# Side-chain requirements for a minibinder to a Roseinatronobacter Hpt domain

A histidine, the kind of residue through which Hpt domains relay phosphoryl groups, marks one edge of the site studied here on the Hpt domain-containing protein from Roseinatronobacter. Beside it lies a helical surface of leucines and glycines bordered by charged side chains. The binder is a 93-residue helical miniprotein.

Target sequence: MIAQLYEETRLDELLSLGGAELRDHFLADIQRCQAQLTQSMTFAASDQRQGLEQSRRVLHELRGISLTIGAAPLVKLCAEAEAYCDMGSLQDVIDRHADILTMCAALSDRISAHSAGLS

Starting binder sequence: SPDLEQVLKIVKIIKRIHREKMEPNPEIKRKIDELIERVEKAIGNSTREQRRKLIIDAIILIKDPLVQDVTPEVIEELLELLDELIEILRRNQ

All structures and outcomes are computed, so each verdict reflects a prediction and has no experiment behind it.

Binder helix 3 runs from target Leu17 past Leu22 and His25 towards His60, while helix 4 covers target Arg10, Glu13, Leu14, Leu17 and Leu67. Mutations always refer to the binder. Each variant is made from and compared with the best design so far, and only improvements are carried forward.

## 1. Asp57Lys and Leu79Phe

Asp57 in helix 3 lies near the like charge of target Glu21, and Leu79 in helix 4 rests against target Leu67. The result is a predicted loss. Lys57 finds no lasting partner, Phe79 still meets Leu67, and binder Lys53 loses its salt bridge to Glu21. The ring may fit less well than leucine, but either mutation could be responsible.

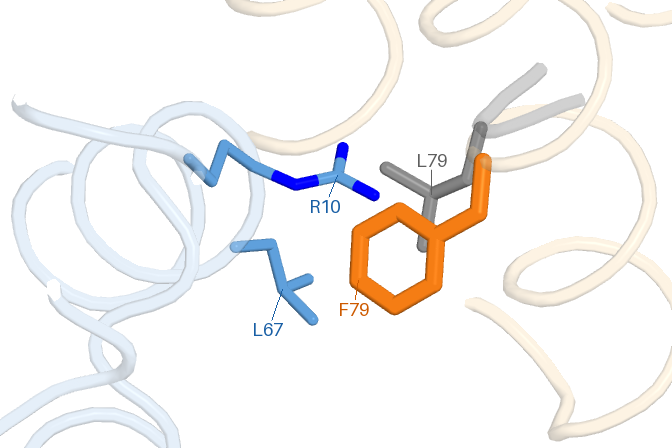
Leu79Phe beside target Arg10 and Leu67, with the old side chain gray, the new one orange and target residues blue. Each close-up shows one of several predicted models, with close polar atoms joined by dashes; the description keeps to bonds found in a majority of the models.

## 2. Ile59Leu and Leu66Met

In helix 3, Ile59 contacts target Leu14 and Leu66 contacts target Thr68. Changing both brings a predicted loss. Leu59 retains Leu14, but Met66 has no stable contact and binder Ile56 parts from target Leu22. Even conservative replacements may therefore loosen this helix's fit.

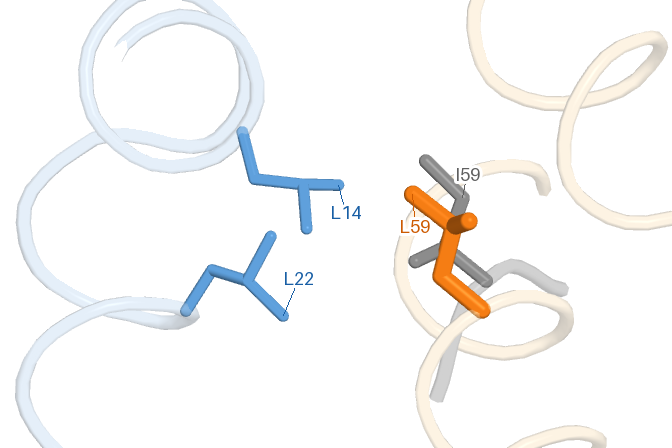
Ile59Leu with target Leu14 and Leu22.

## 3. Asp57Glu and Gln68Glu

Asp57 neighbours target Glu21, while loop residue Gln68 only grazes target His60. The prediction is essentially unchanged. Glu57 makes no persistent contact, and Glu68 forms a backbone hydrogen bond to His60. Apparently, easing the repulsion and adding this bond count for little together.

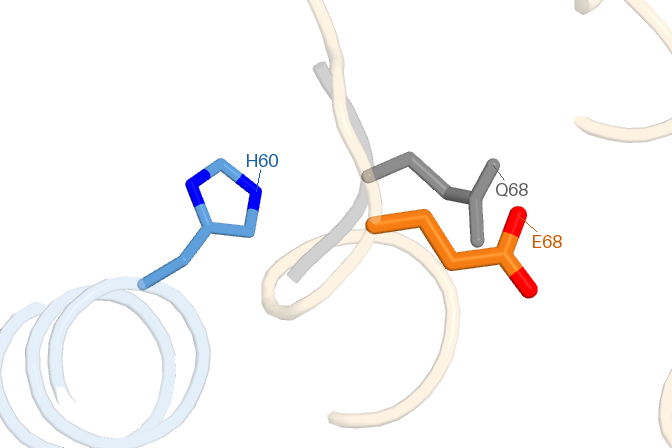
Gln68Glu next to target His60.

## 4. Ile60Val and Asp83Glu

Ile60 in helix 3 spans target Leu22 and His25, and Asp83 in helix 4 pairs with target Arg10. This variant comes out about level. The shorter Val60 reaches only His25, while Glu83 preserves the salt bridge, suggesting some latitude in side-chain length at both positions.

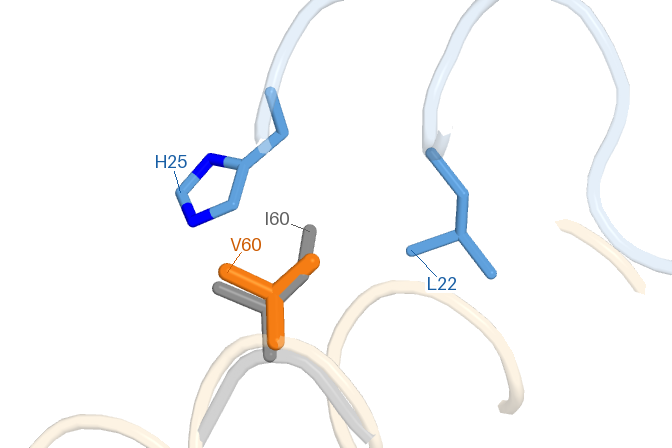
Ile60Val with target Leu22 and His25.

## 5. Leu66Ser and Leu82Lys

Leu66 touches target Thr68, and Leu82 in helix 4 lies against both Thr68 and target Arg10. A large predicted loss follows. Ser66 drops its contact, while Lys82 keeps Thr68 but brings positive charge close to Arg10. Binder Gln68 gains target Gly64, and binder Ile86 leaves target Glu13. Reduced hydrophobic cover and charge repulsion are both plausible causes.

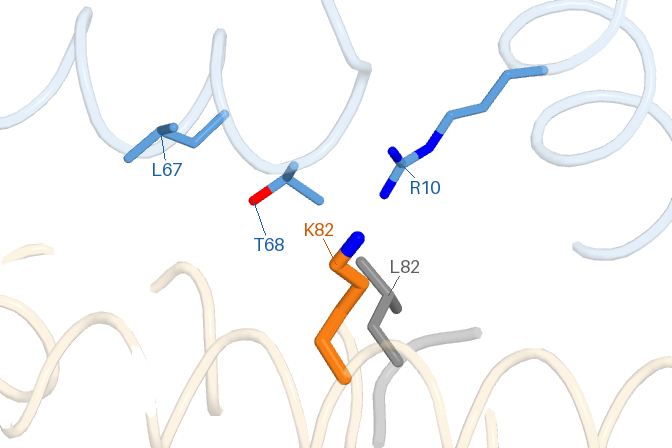
Leu82Lys among target Arg10, Leu67 and Thr68.

## 6. Ile60Met and Asp83Met

Ile60, over target Leu22 and His25, and Asp83, bridged to target Arg10, both become methionine. The pair yields a predicted loss. Met60 keeps the same partners, Met83 merely leans on Arg10, and binder Ile56 loses target Glu21. Since glutamate was tolerated at 83, the missing charge is a likely cause, although Met60 may contribute.

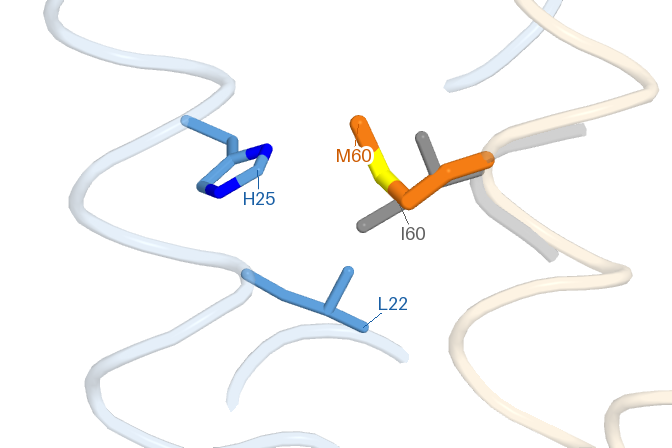
Ile60Met against target Leu22 and His25.

## 7. Leu66Met and Asp69Leu

Leu66 sits on target Thr68, and loop residue Asp69 scarcely reaches target His60. There is no appreciable predicted change. Met66 shifts to target Gly64 and Leu67, and Leu69 lies against His60 with a backbone hydrogen bond. Binder Lys63 picks up Thr68 as binder Leu79 releases Leu67, so gains and losses may cancel. Methionine at 66 is thus tolerable in this setting.

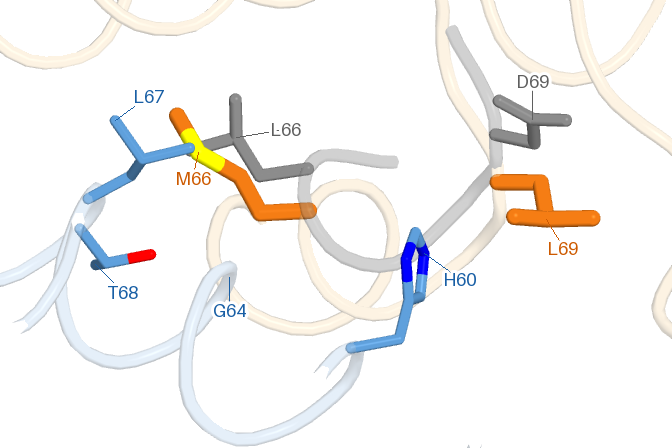
Leu66Met and Asp69Leu near target His60, Gly64, Leu67 and Thr68.

## 8. Arg52Met and Ile86Met

Arg52 in helix 3 hydrogen-bonds to the backbone of target Leu17, and Ile86 in helix 4 nestles among target Arg10, Glu13 and Leu14. The prediction holds steady. Met52 only brushes Leu17, but binder Gln93 takes over the hydrogen bond, perhaps compensating. Met86 retains the isoleucine's partners, probably helped by its flexibility.

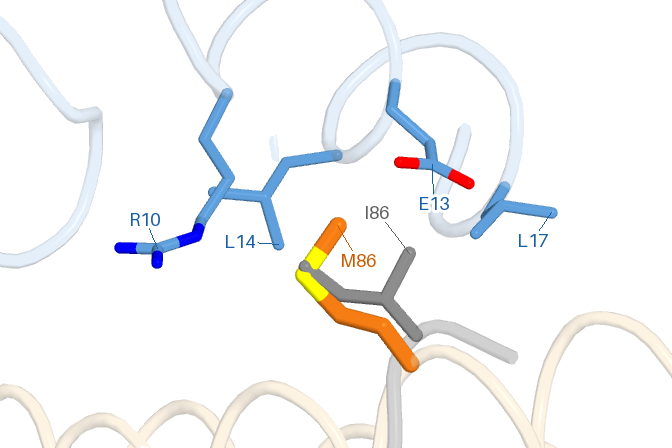
Ile86Met with target Arg10, Glu13, Leu14 and Leu17.

## 9. Lys53Ile and Leu66Ile

Lys53 in helix 3 forms a salt bridge with target Glu21, and Leu66 meets target Thr68. Neither a predicted gain nor a loss emerges. Ile53 disengages and Ile66 moves to target Gly64. Binder Lys63 and Asp69 reach target Thr68 and His60 respectively, while binder Leu79 leaves target Leu67. The Glu21 bridge appears dispensable, which weakens it as an explanation for variant 1.

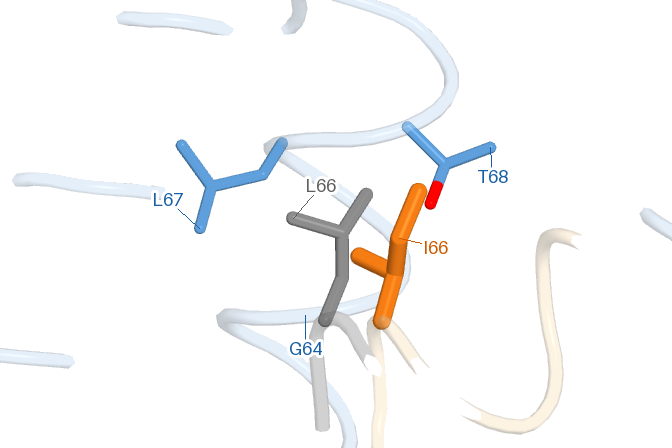
Leu66Ile beside target Gly64, Leu67 and Thr68.

## 10. Leu79Asp and Arg90Ile

Both positions lie in helix 4, where Leu79 contacts target Leu67 and Arg90 bridges to target Glu13 while covering target Leu17. Here the predicted loss is large. Asp79 exchanges Leu67 for a salt bridge with target Arg10, and Ile90 keeps only Leu17. The new ion pair seemingly cannot offset a charge in a hydrophobic position, the missing Glu13 bridge, or both.

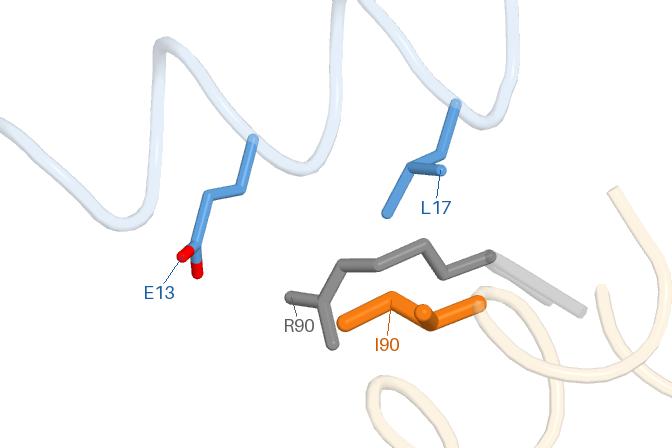
Arg90Ile with target Glu13 and Leu17.

## 11. Lys53Glu and Arg90Ala

Lys53 and Arg90 form salt bridges with target Glu21 and Glu13, respectively. Replacing them leaves the prediction much as it was. Glu53 has no regular partner, and Ala90 still touches target Leu17. These bridges probably contribute little, which points towards Asp79 in variant 10 without excluding an effect of the branched Ile90.

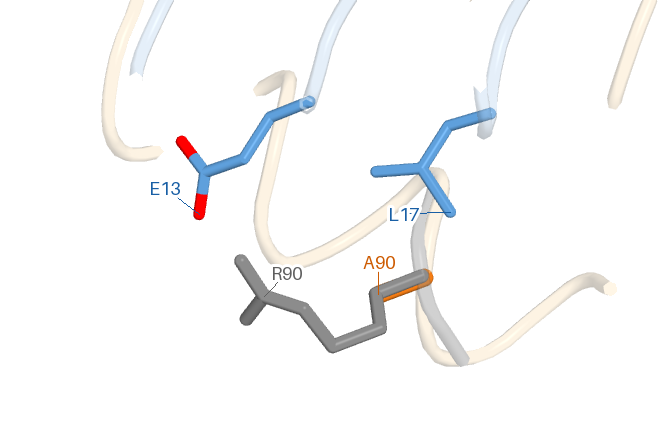
Arg90Ala with target Glu13 and Leu17.

## 12. Arg52Gln and Ile86Phe

Arg52 bonds to the backbone of target Leu17, and Ile86 fits against target Arg10, Glu13 and Leu14. The variant shows a large predicted loss. Gln52 makes no lasting contact, Phe86 loses Glu13, and binder Ile56 leaves target Glu21. A rigid ring may crowd a space that accepts methionine. However, unlike in variant 8, no replacement hydrogen bond to Leu17 appears, so position 52 may also matter.

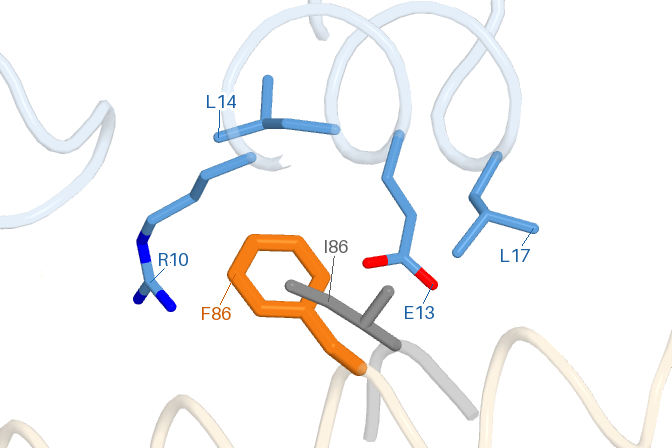
Ile86Phe among target Arg10, Glu13, Leu14 and Leu17.

## 13. Ile28Leu and Ile88Leu

Neither Ile28 in helix 2 nor Ile88 in helix 4 consistently touches the target. Together the mutations give a predicted gain, and this becomes the best design so far. Both leucines stay outside the interface, while binder Lys63 approaches the like charge of target Arg32 and binder Ile56 loses target Gly18. These contacts do not explain the gain, which might reflect leucine's greater helix propensity or better internal packing.

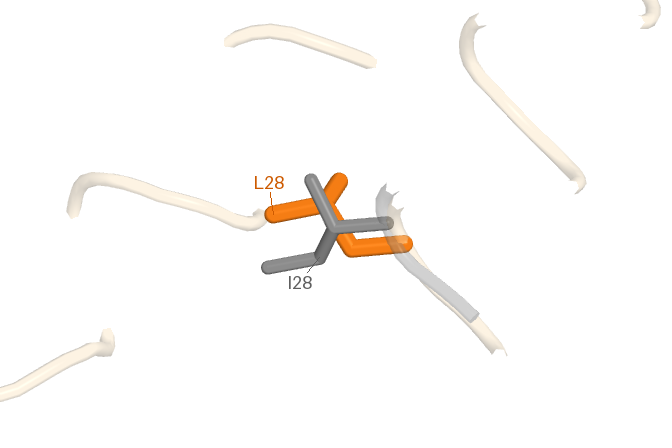
Ile28Leu, with no target residue near enough to be shown.

## 14. Asp57Ala and Gln93Arg

Asp57 remains close to target Glu21, and terminal Gln93 rests on target Leu17. The predicted effect is negligible. Ala57 has no stable contact and Arg93 stays on Leu17. As in variant 3, removing the apparent repulsion brings no benefit, suggesting that it is weak.

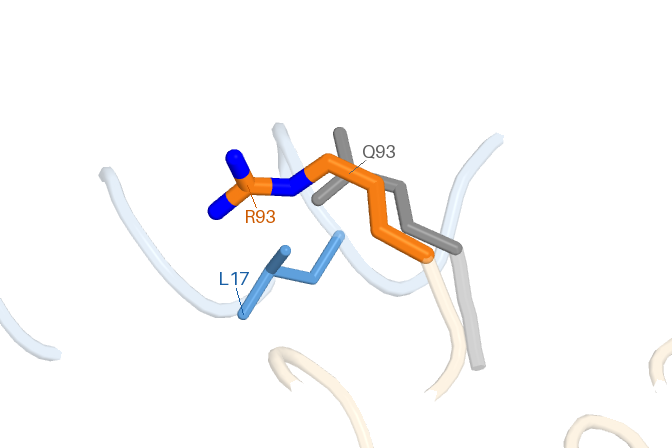
Gln93Arg beside target Leu17.

## 15. Ala42Gly and Pro65Leu

Ala42 in helix 2 and Pro65 in helix 3 have no persistent target partners. The outcome is a large predicted gain, and both mutations are carried forward. Neither new residue engages the target, but binder Lys53, Ile56 and Lys63 gain packing against target Glu21, Gly18 and His25, respectively. Lys63 also leaves target Arg32, while binder Val67 loses its backbone hydrogen bond to target His60. Replacing proline may let helix 3 settle more favourably, although Gly42 could share the credit.

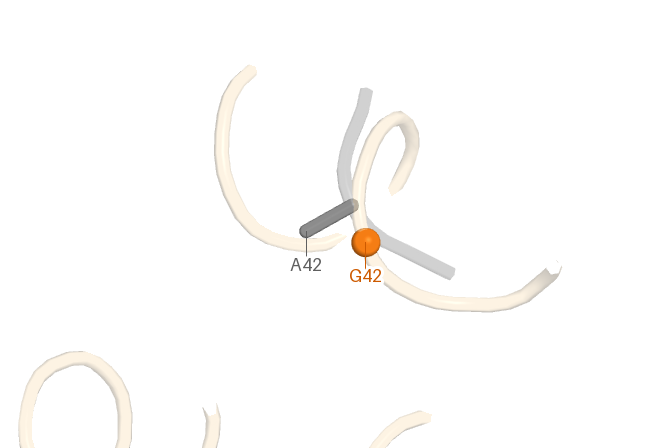
Ala42Gly, with no target residue close enough to appear.

## 16. Gln68Glu and Leu82Phe

Gln68 now has a backbone hydrogen bond to target His60, and Leu82 contacts target Arg10 and Thr68. The combination produces a predicted loss. Glu68 retains the bond and Phe82 adds target Leu14, but binder Ile59 loses Leu14 and binder Leu66 loses target Gly64. Because Glu68 was tolerated earlier, albeit in another background, the likelier cause is the ring displacing its neighbours.

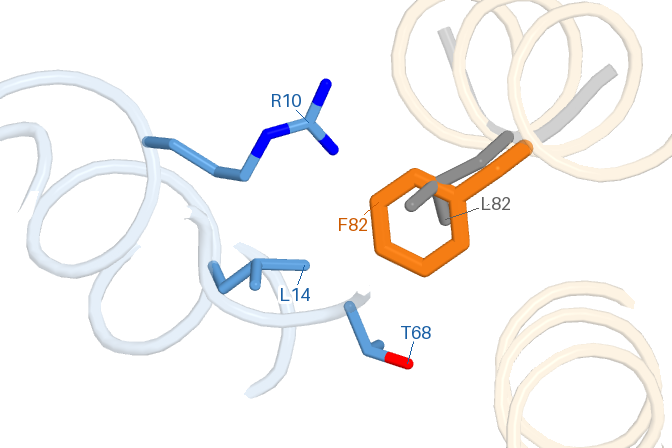
Leu82Phe with target Arg10, Leu14 and Thr68.

## What the target asks of a binder

The best design overall is variant 15, which carries Ile28Leu, Ala42Gly, Pro65Leu and Ile88Leu and represents a large predicted gain over the start.

Final binder sequence: SPDLEQVLKIVKIIKRIHREKMEPNPELKRKIDELIERVEKGIGNSTREQRRKLIIDAIILIKDLLVQDVTPEVIEELLELLDELIELLRRNQ

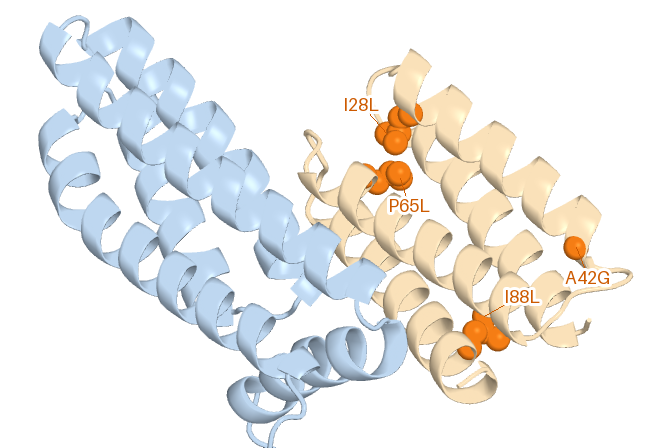
The final complex, with the target pale blue, the binder pale orange and side chains that differ from the start as orange spheres.

The predictions favour an aliphatic binding face, though the paired mutations leave individual contributions uncertain. Binder Ile56, Ile59 and Ile60 cover the region around target Leu14, Leu22 and His25. Binder Leu66, Val67 and Ile75 cover target Gly64, Leu67 and Thr68, while Leu82, Ile86 and Leu89 follow the target helix from Arg10 to Leu17. Valine at 60, isoleucine at 66 and methionine at 86 appear acceptable.

Among polar contacts, the predictions support an acid at binder position 83 facing target Arg10. Binder Lys63 pairs with target Asp29 and His25, and binder Gln68 and Asp69 hydrogen-bond to target His60, although Lys63 was never varied and the loop accepts substitutions. Charges at binder positions 53, 57 and 90 seem optional.

Predicted losses argue against phenylalanine at binder positions 79, 82 and 86, charges at 79 and 82, and serine at 66. The predicted gains come from positions without direct contacts, so the best prospect appears to be keeping this closely fitted face and refining the helices that support it.